Q: The target is a thiol-disulfide isomerase/thioredoxin from Hahella, possibly one domain of it, and the binder is an antibody Fv.

Target: MRTFKLYGTLGCHLCDLAEEVINDVLEANPDALNFITLAKVDISDSDDLMTAYAERIPVLACAETQAELAWPFDHQAFVNFLNQNLR

Starting design: VH: QVQLQQSGAELVRPGTSVKMSCKAAGYSSTKYYIGWIKQRPGHGLEWIGDIDPEDGEINYNEKFKVKATLTADTSSVTAYMQLSSLTSEDSAIYYCTRTYKNNAQYWGQGTLVTVSA VL: DIVMTQSPSSLAMSVGQKVTLSCKSSQSLYDSDRGRRNLAWYQQKPGQSPKMLVYFGFLLFSGVPDRFIGSGSGTDFTLTISSVQAEDLADYFCQQSLQLPLTFGAGTKLELK

In silico complex, binder last:
């Protein structure tokens, strides 16, 4: 089980677009949720997260591999990122 | 788990109306529309329109705006299409679909309409 | 209205062969703001309703075998069946999902030798 985190904040238009890309892919592949966990993380909840990500959101990260995918990304880039970071 | 069950075949006379149903079943947390598509031999697939079963928003293909009337009953999760002033050009199979951002992910079994003098 | 043009109109193939079906749109189906390729592919077997194979150009719908491969962008799209199976006998339709009215190609009939 791989853990993916989408770093962003409320009122972030680019974060909303990134979430739409992710949701489109997961709508096609609902069984993927048997192998991954996806969580949205609001960076405003942590001074450490603000320092790491405030200028970079939205960013998708795999907790286990520490790989990151920064916006912009499309459906294919997201799918490639998942495949590169699955067991 | 998403299932679309359409009403049965209709044999009708010219100049009359017909109303068919599409009952959606299954879990969904995402916004979707119930779409309607006409299929005749030699004419391919034609999109008629769609309706959001939760808020009643309707979109029509201009070609069908006078012919077809889309409605929905949110309590039974059923969409309806009425075809009016029937002619032989209306003889076709009519599919309902569940669509996600204009993609018809799930299709009903179809309702055959035959208009015969 | 966006016109969808499919080729070939029909094709006969043997099991195990690679098949490539073409779909062209009268205008670009790419939405750069959303990163979407607004093209879907459907399969319709004889006597059955259509089934979605691919949407947004290349996303494989749930339960569809991975021998079906959508590709392309802009106005030129393809559906490839990497190794045709007997159950792939069907009509194949593309559909633009960019704008209303939604429009379909005329279809490609795949026949098996």

How does this design sit on the target?

A: The prediction cannot place it reliably. Every verdict on binding here comes from a predicted interface score, and the structures too are computed rather than measured. Numbering runs sequentially along each chain, with antibody residues marked VH or VL.

Q: What does the first step, VH tyrosine 100 to leucine in CDR-H3, do?

A: It is predicted to weaken binding, so the start remains the working design. Leucine gives up the aromatic ring and its hydroxyl, but neither version has a dependable pose, so contacts cannot explain the loss.

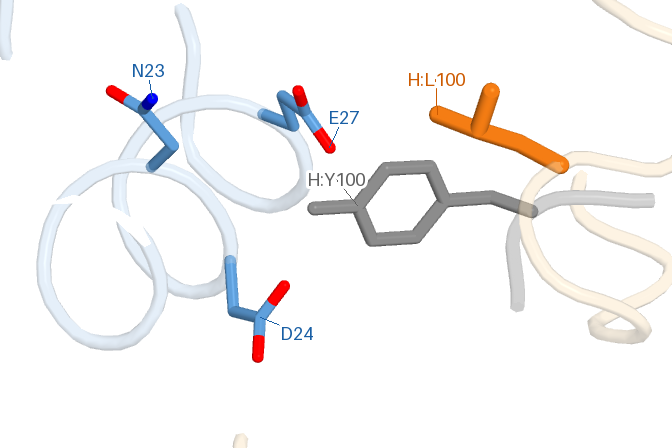
VH tyrosine 100 (gray) to leucine (orange), with target Asn23, Asp24 and Glu27 in blue. Each close-up shows one of several predicted models, with close polar atoms joined by dashes; the text follows the consensus of the predictions, so the two can differ.

Q: And VL phenylalanine 61 to glutamate, in CDR-L2?

A: Predicted affinity falls, and phenylalanine stays. Extra negative charge may suit this acidic target poorly, though with the placement still uncertain that is a guess.

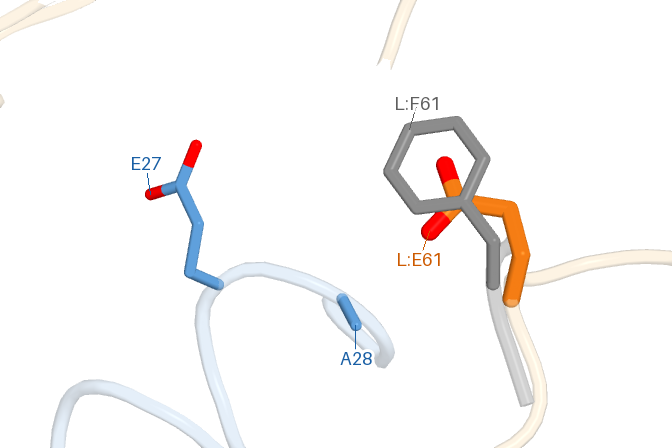
VL phenylalanine 61 to glutamate, with target Glu27 and Ala28.

Q: What about VH serine 29 to phenylalanine, in CDR-H1?

A: The predicted effect is positive, and the edit enters the working design. The antibody now has a defined pose, yet VH Phe29 makes no consistent contact with the target. The large ring may help indirectly by shaping its loop.

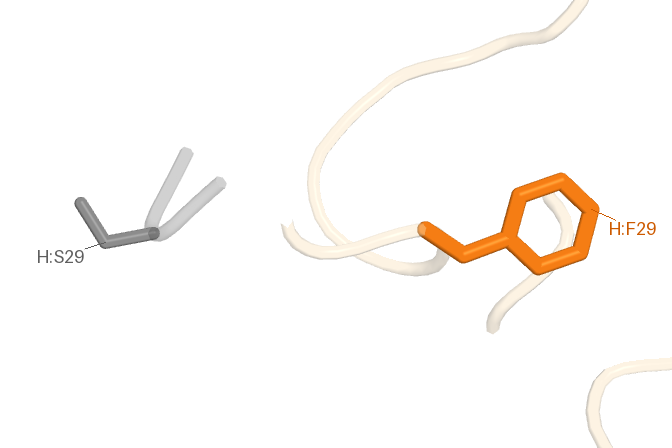
VH serine 29 to phenylalanine, with the old binder laid onto the new pose and no target residue nearby.

Q: How does VL aspartate 33 to isoleucine, in CDR-L1, fare?

A: Predicted affinity is essentially unchanged, so aspartate stays. It only grazes target Leu17 and Trp71, whereas isoleucine rests against Leu17. That hydrophobic pairing looks sensible but brings no net gain.

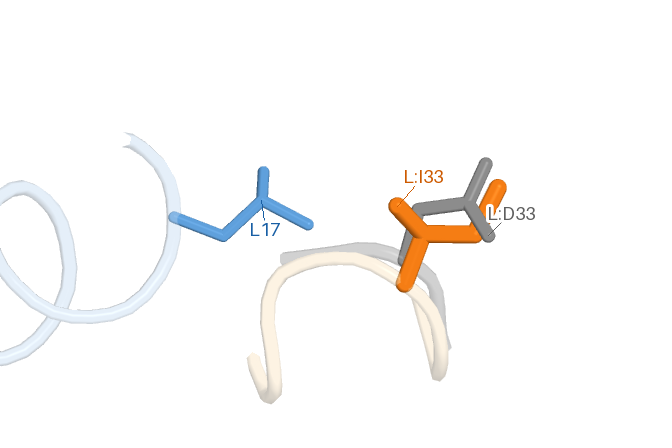
VL aspartate 33 to isoleucine, with target Leu17.

Q: In the same loop, what about VL glycine 35 to leucine?

A: Predicted affinity rises sharply, and leucine joins the working design. Glycine just brushes target Asp74 and His75, while leucine nestles against Trp71, Pro72, Phe73 and Asp74. It probably helps by covering a largely nonpolar patch that glycine, lacking a side chain, leaves open.

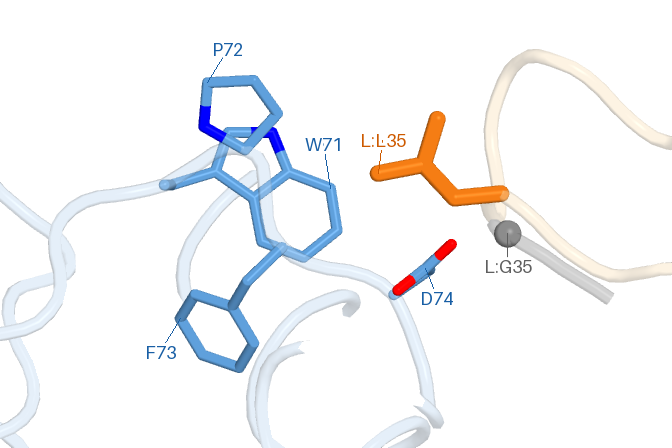
VL glycine 35 to leucine, with target Trp71, Pro72, Phe73 and Asp74.

Q: What happens with VH tyrosine 100 to lysine?

A: It is predicted to weaken binding greatly and is dropped. In the working design, tyrosine hydrogen-bonds to target Asp24 and lies against Asp24 and Glu27 on a helix. With lysine, the pose becomes uncertain. A positive charge might seem ideal beside two acids, but it apparently cannot replace the ring and hydroxyl.

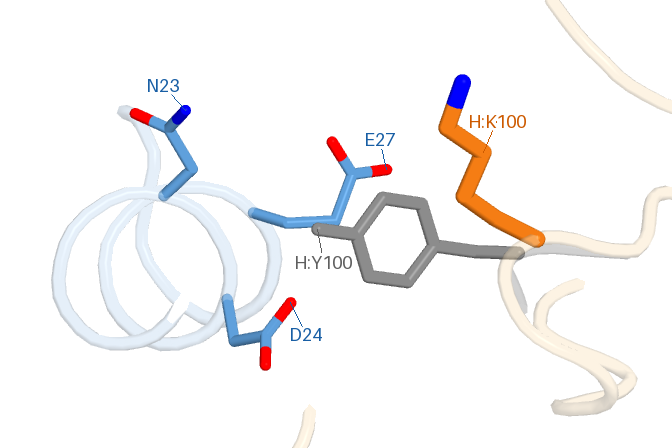
VH tyrosine 100 to lysine, laid onto the earlier pose, with target Asn23, Asp24 and Glu27.

Q: And VL phenylalanine 56 to leucine, in CDR-L2?

A: The predicted effect is neutral, so phenylalanine remains. Its ring meets target Asp24 and His75, and leucine keeps only His75. Elsewhere, VL Leu35 gains a backbone hydrogen bond to target His75, and VL Leu59 and Phe61 reach target Ala28. However, VL Leu35 loses target Pro72 and Phe73, and VH Gln105 stops packing against target Glu27. These shifts may cancel out.

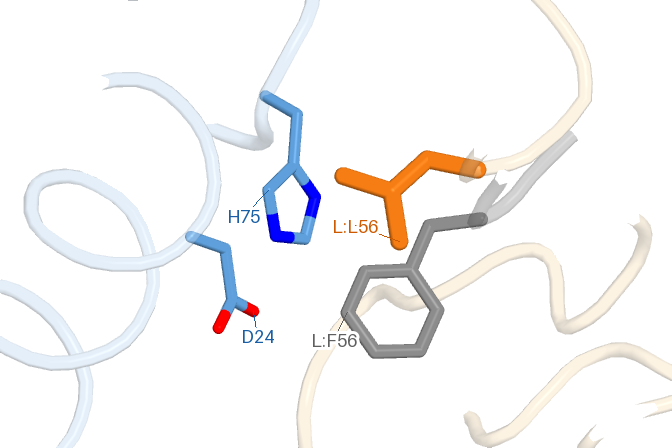
VL phenylalanine 56 to leucine, with target Asp24 and His75.

Q: What if VL leucine 35 to isoleucine comes with VL leucine 98 to phenylalanine, in CDR-L3?

A: The pair is inferior by the score, and neither is kept. Isoleucine, which branches nearer the backbone, holds target Trp71, Pro72 and Asp74 but misses Phe73. VH Gln105 also loses its packing against target Glu27. Neither residue at VL 98 engages the target consistently, so isoleucine's fit is a plausible cause, though this step doesn't isolate it.

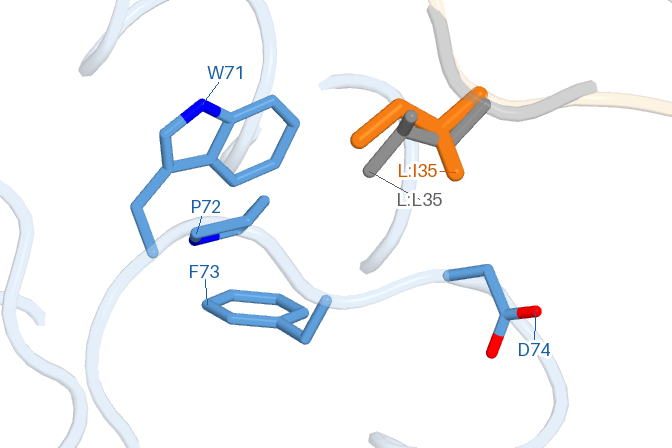
VL leucine 35 to isoleucine, with target Trp71, Pro72, Phe73 and Asp74.

Q: How about VH tyrosine 32 to leucine, in CDR-H1, with VL aspartate 33 to glycine?

A: Predicted affinity falls, and the working design stands. Tyrosine lies against target Glu27 and hydrogen-bonds to it, whereas leucine has no hydroxyl and scarcely reaches it. Glycine keeps a faint touch on target Leu17 and loses the one on Trp71. The missing hydrogen bond may matter most, but glycine could also loosen its loop.

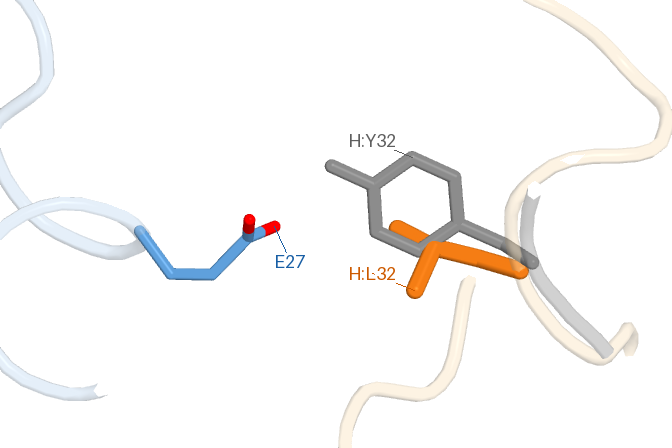
VH tyrosine 32 to leucine, with target Glu27.

Q: And VH tyrosine 100 to glycine, with VL arginine 37 to tyrosine in CDR-L1?

A: The predicted effect is strongly negative, so both are discarded. No reliable pose remains. VL Arg37 only skims target Gln76, so the likelier cause is removing the VH side chain that holds target Asp24 and Glu27.

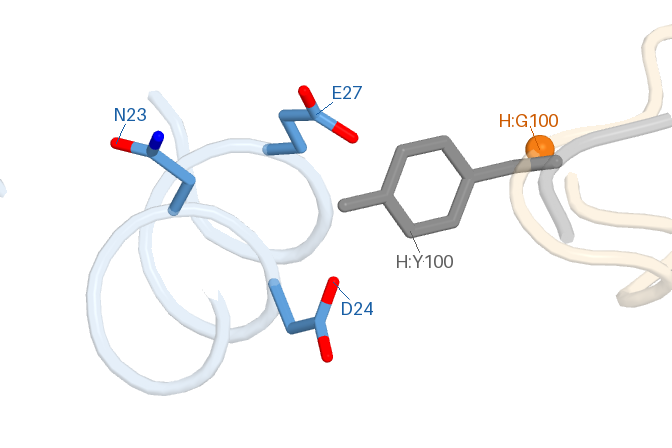
VH tyrosine 100 to glycine, with target Asn23, Asp24 and Glu27.

Q: What of VH tyrosine 100 to glutamine, with VL phenylalanine 58 to tryptophan in CDR-L2?

A: This variant is far inferior by the score and is set aside. It cannot be placed with confidence. Glutamine can form hydrogen bonds but lacks tyrosine's flat ring, and tryptophan might crowd the spot where VL Phe58 meets target His75, Gln76 and Val79. Their effects cannot be separated.

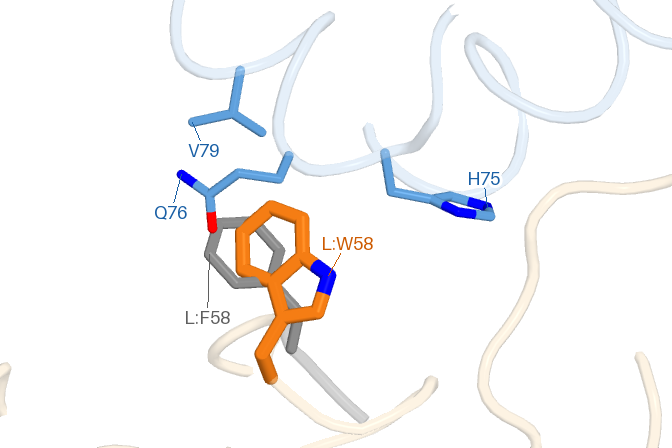
VL phenylalanine 58 to tryptophan, with target His75, Gln76 and Val79.

Q: Suppose a step combines VH tyrosine 32 to arginine and VL leucine 35 to valine?

A: Predicted affinity falls steeply, and neither carries forward. Arginine forms a salt bridge with target Glu27 in place of tyrosine's hydrogen bond and packing, while VH Gln105 loses its hydrogen bond to that acid. The shorter valine reaches only target Trp71. The new charge pair seemingly cannot offset these losses.

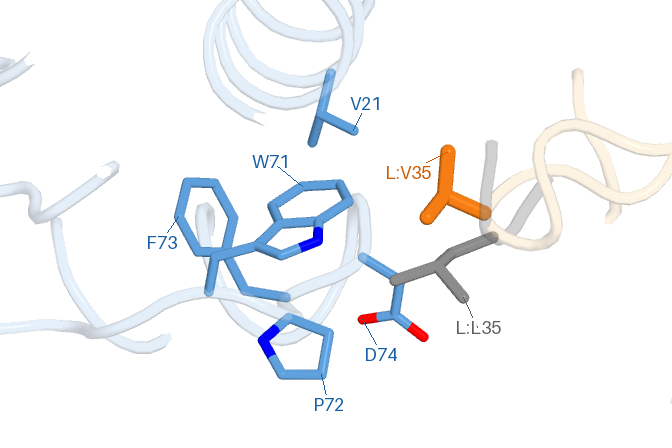
VL leucine 35 to valine, with target Val21 and Trp71 through Asp74.

Q: What does VL arginine 34 to isoleucine, in CDR-L1, do?

A: It is predicted to weaken binding markedly, so arginine stays. Its salt bridge to target Glu20 gives way to packing against Leu17 and Glu20. Although VH Lys101 picks up a bridge to that acid, the result suggests that arginine's own charge pairing is hard to replace.

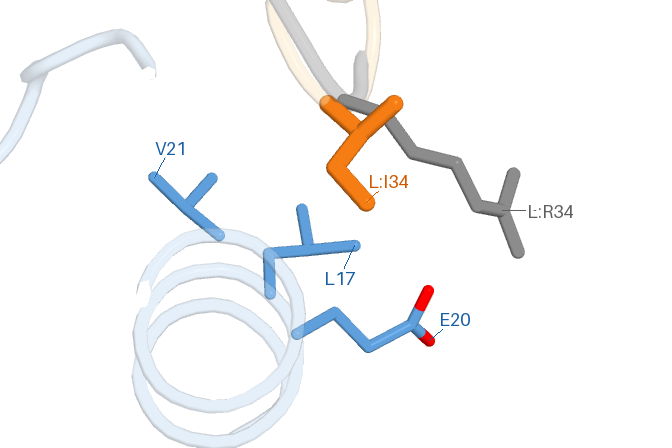
VL arginine 34 to isoleucine, with target Leu17, Glu20 and Val21.

Q: And VH glutamine 105 to arginine, in CDR-H3?

A: The predicted effect is large and negative, and glutamine is retained. It sits against target Glu27 and hydrogen-bonds to it, while arginine leaves the pose unresolved. Perhaps the longer side chain doesn't fit, despite its complementary charge.

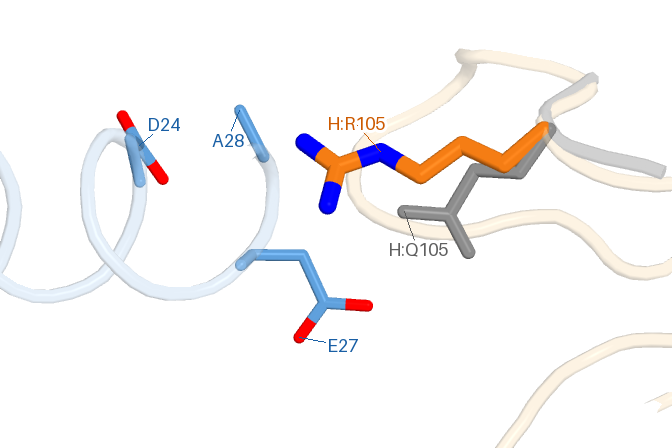
VH glutamine 105 to arginine, laid onto the earlier pose, with target Asp24, Glu27 and Ala28.

Q: How do VL leucine 35 to phenylalanine and VL arginine 37 to glutamine fare together?

A: They are inferior by the score, leaving the working design as it is. Phenylalanine meets target Trp71, Pro72 and Asp74 but misses Phe73, and glutamine loses the light touch on Gln76. VL Phe58 also parts from target Val79. VH Tyr100 gains a hydrogen bond to the backbone of target Asp24, and VL Arg34 reaches target Leu17, apparently without making up the difference. Shape may matter more than bulk at VL 35.

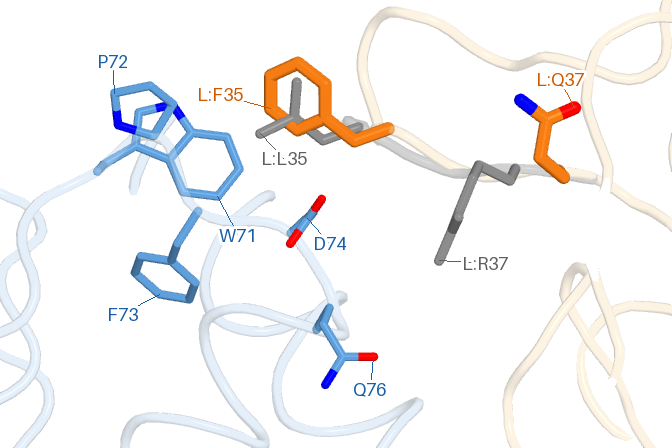
VL leucine 35 to phenylalanine and arginine 37 to glutamine, with target Trp71 through Asp74 and Gln76.

Q: What about VH tyrosine 100 to aspartate, with VL leucine 59 to methionine in CDR-L2?

A: Predicted affinity falls a long way, and both are dropped. The model no longer settles on a pose. Aspartate would probably repel target Asp24 and Glu27, and flexible methionine may also disturb leucine's fit against target Asp24, Val25 and His75.

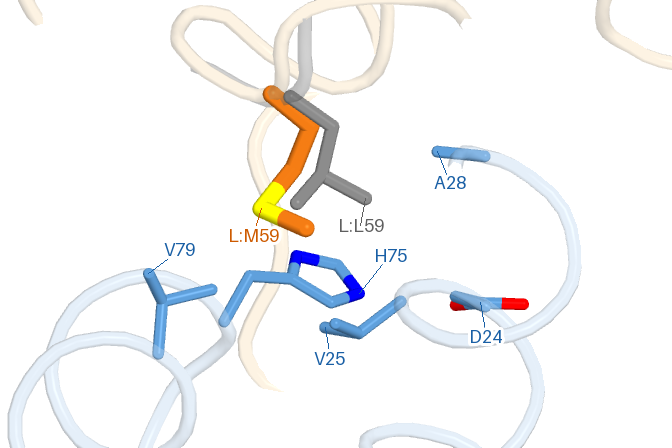
VL leucine 59 to methionine, laid onto the earlier pose, with target Asp24, Val25, Ala28, His75 and Val79.

Q: And VL tyrosine 55 to glycine, in the framework, with VL phenylalanine 58 to tyrosine?

A: Together they are predicted to strengthen binding, and both enter the working design. Glycine gives up tyrosine's hydrogen bonds to the backbone of target Asp24 and Ala28, and its packing against Ala28. VL Tyr58 keeps the contacts with target His75, Gln76 and Val79. Meanwhile, VL Leu60 gains a backbone hydrogen bond to target Asn29, VL Phe61 settles on target Ala28, and VH Gln105 lets go of target Glu27. Removing a bulky ring may let CDR-L2 sit closer, but neither edit can be credited alone.

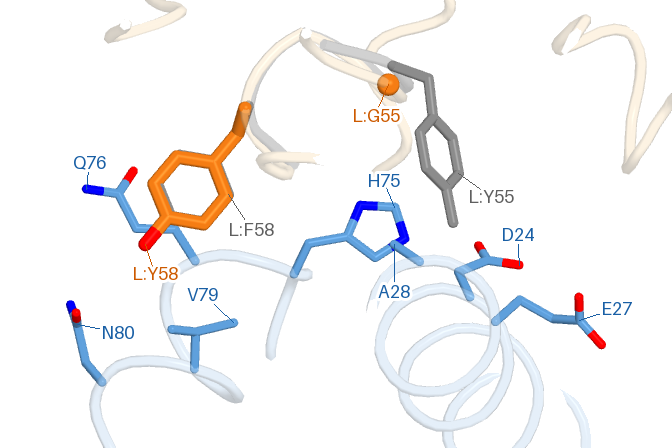
VL phenylalanine 58 to tyrosine and tyrosine 55 to glycine, with target residues including Asp24, Ala28, His75, Gln76 and Val79.

Q: Which design comes out best overall?

A: This working design, which is far superior to the start by the score and has a confidently predicted interface. It carries VH serine 29 to phenylalanine, VL glycine 35 to leucine, VL tyrosine 55 to glycine and VL phenylalanine 58 to tyrosine.

Final design: VH: QVQLQQSGAELVRPGTSVKMSCKAAGYSFTKYYIGWIKQRPGHGLEWIGDIDPEDGEINYNEKFKVKATLTADTSSVTAYMQLSSLTSEDSAIYYCTRTYKNNAQYWGQGTLVTVSA VL: DIVMTQSPSSLAMSVGQKVTLSCKSSQSLYDSDRLRRNLAWYQQKPGQSPKMLVGFGYLLFSGVPDRFIGSGSGTDFTLTISSVQAEDLADYFCQQSLQLPLTFGAGTKLELK

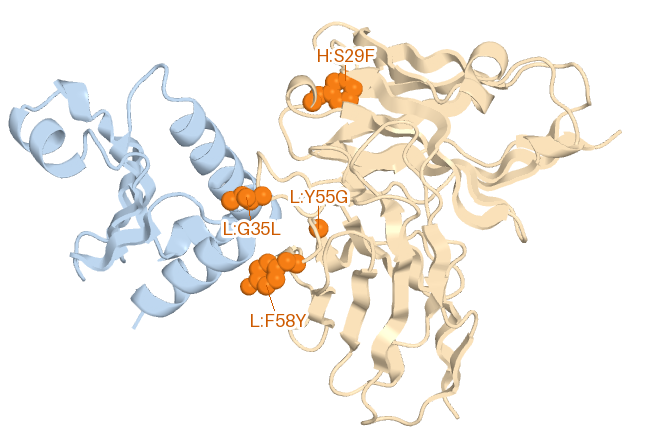
The whole final complex, with the target pale blue, the binder pale orange and side chains that differ from the start as orange spheres.

Q: So what does this target want from a binder?

A: The predictions favor basic side chains and tyrosines along its acidic helix. Salt bridges join VL Arg34 and Arg36 to target Glu20, VL Arg36 and VH Lys101 to target Asp24, and VH Lys31 and Arg98 to target Glu27. VH Tyr100 and Tyr32 add packing and hydrogen bonds at target Asp24 and Glu27, respectively.

Beside the helix, they favor well-fitted hydrophobic groups. Leucine at VL 35 is the only residue tried there that spans target Trp71 through Asp74. VL Phe56 and Tyr58 cover target His75, though leucine does about as well at VL 56. VL Leu59 and Phe61 rest on target Val25 and Ala28, while the backbones of VL Leu60 and Ser62 hydrogen-bond to target Asn29 and Ala28.

They argue against replacing VH Tyr100 or trading VL Arg34 for a hydrophobic residue and, less firmly because those edits come in pairs, against changing VH Tyr32 or VL Leu35. Nor do they reward positive charge simply because an acid is near: lysine at VH 100 and arginine at VH 105 each sharply lower predicted affinity.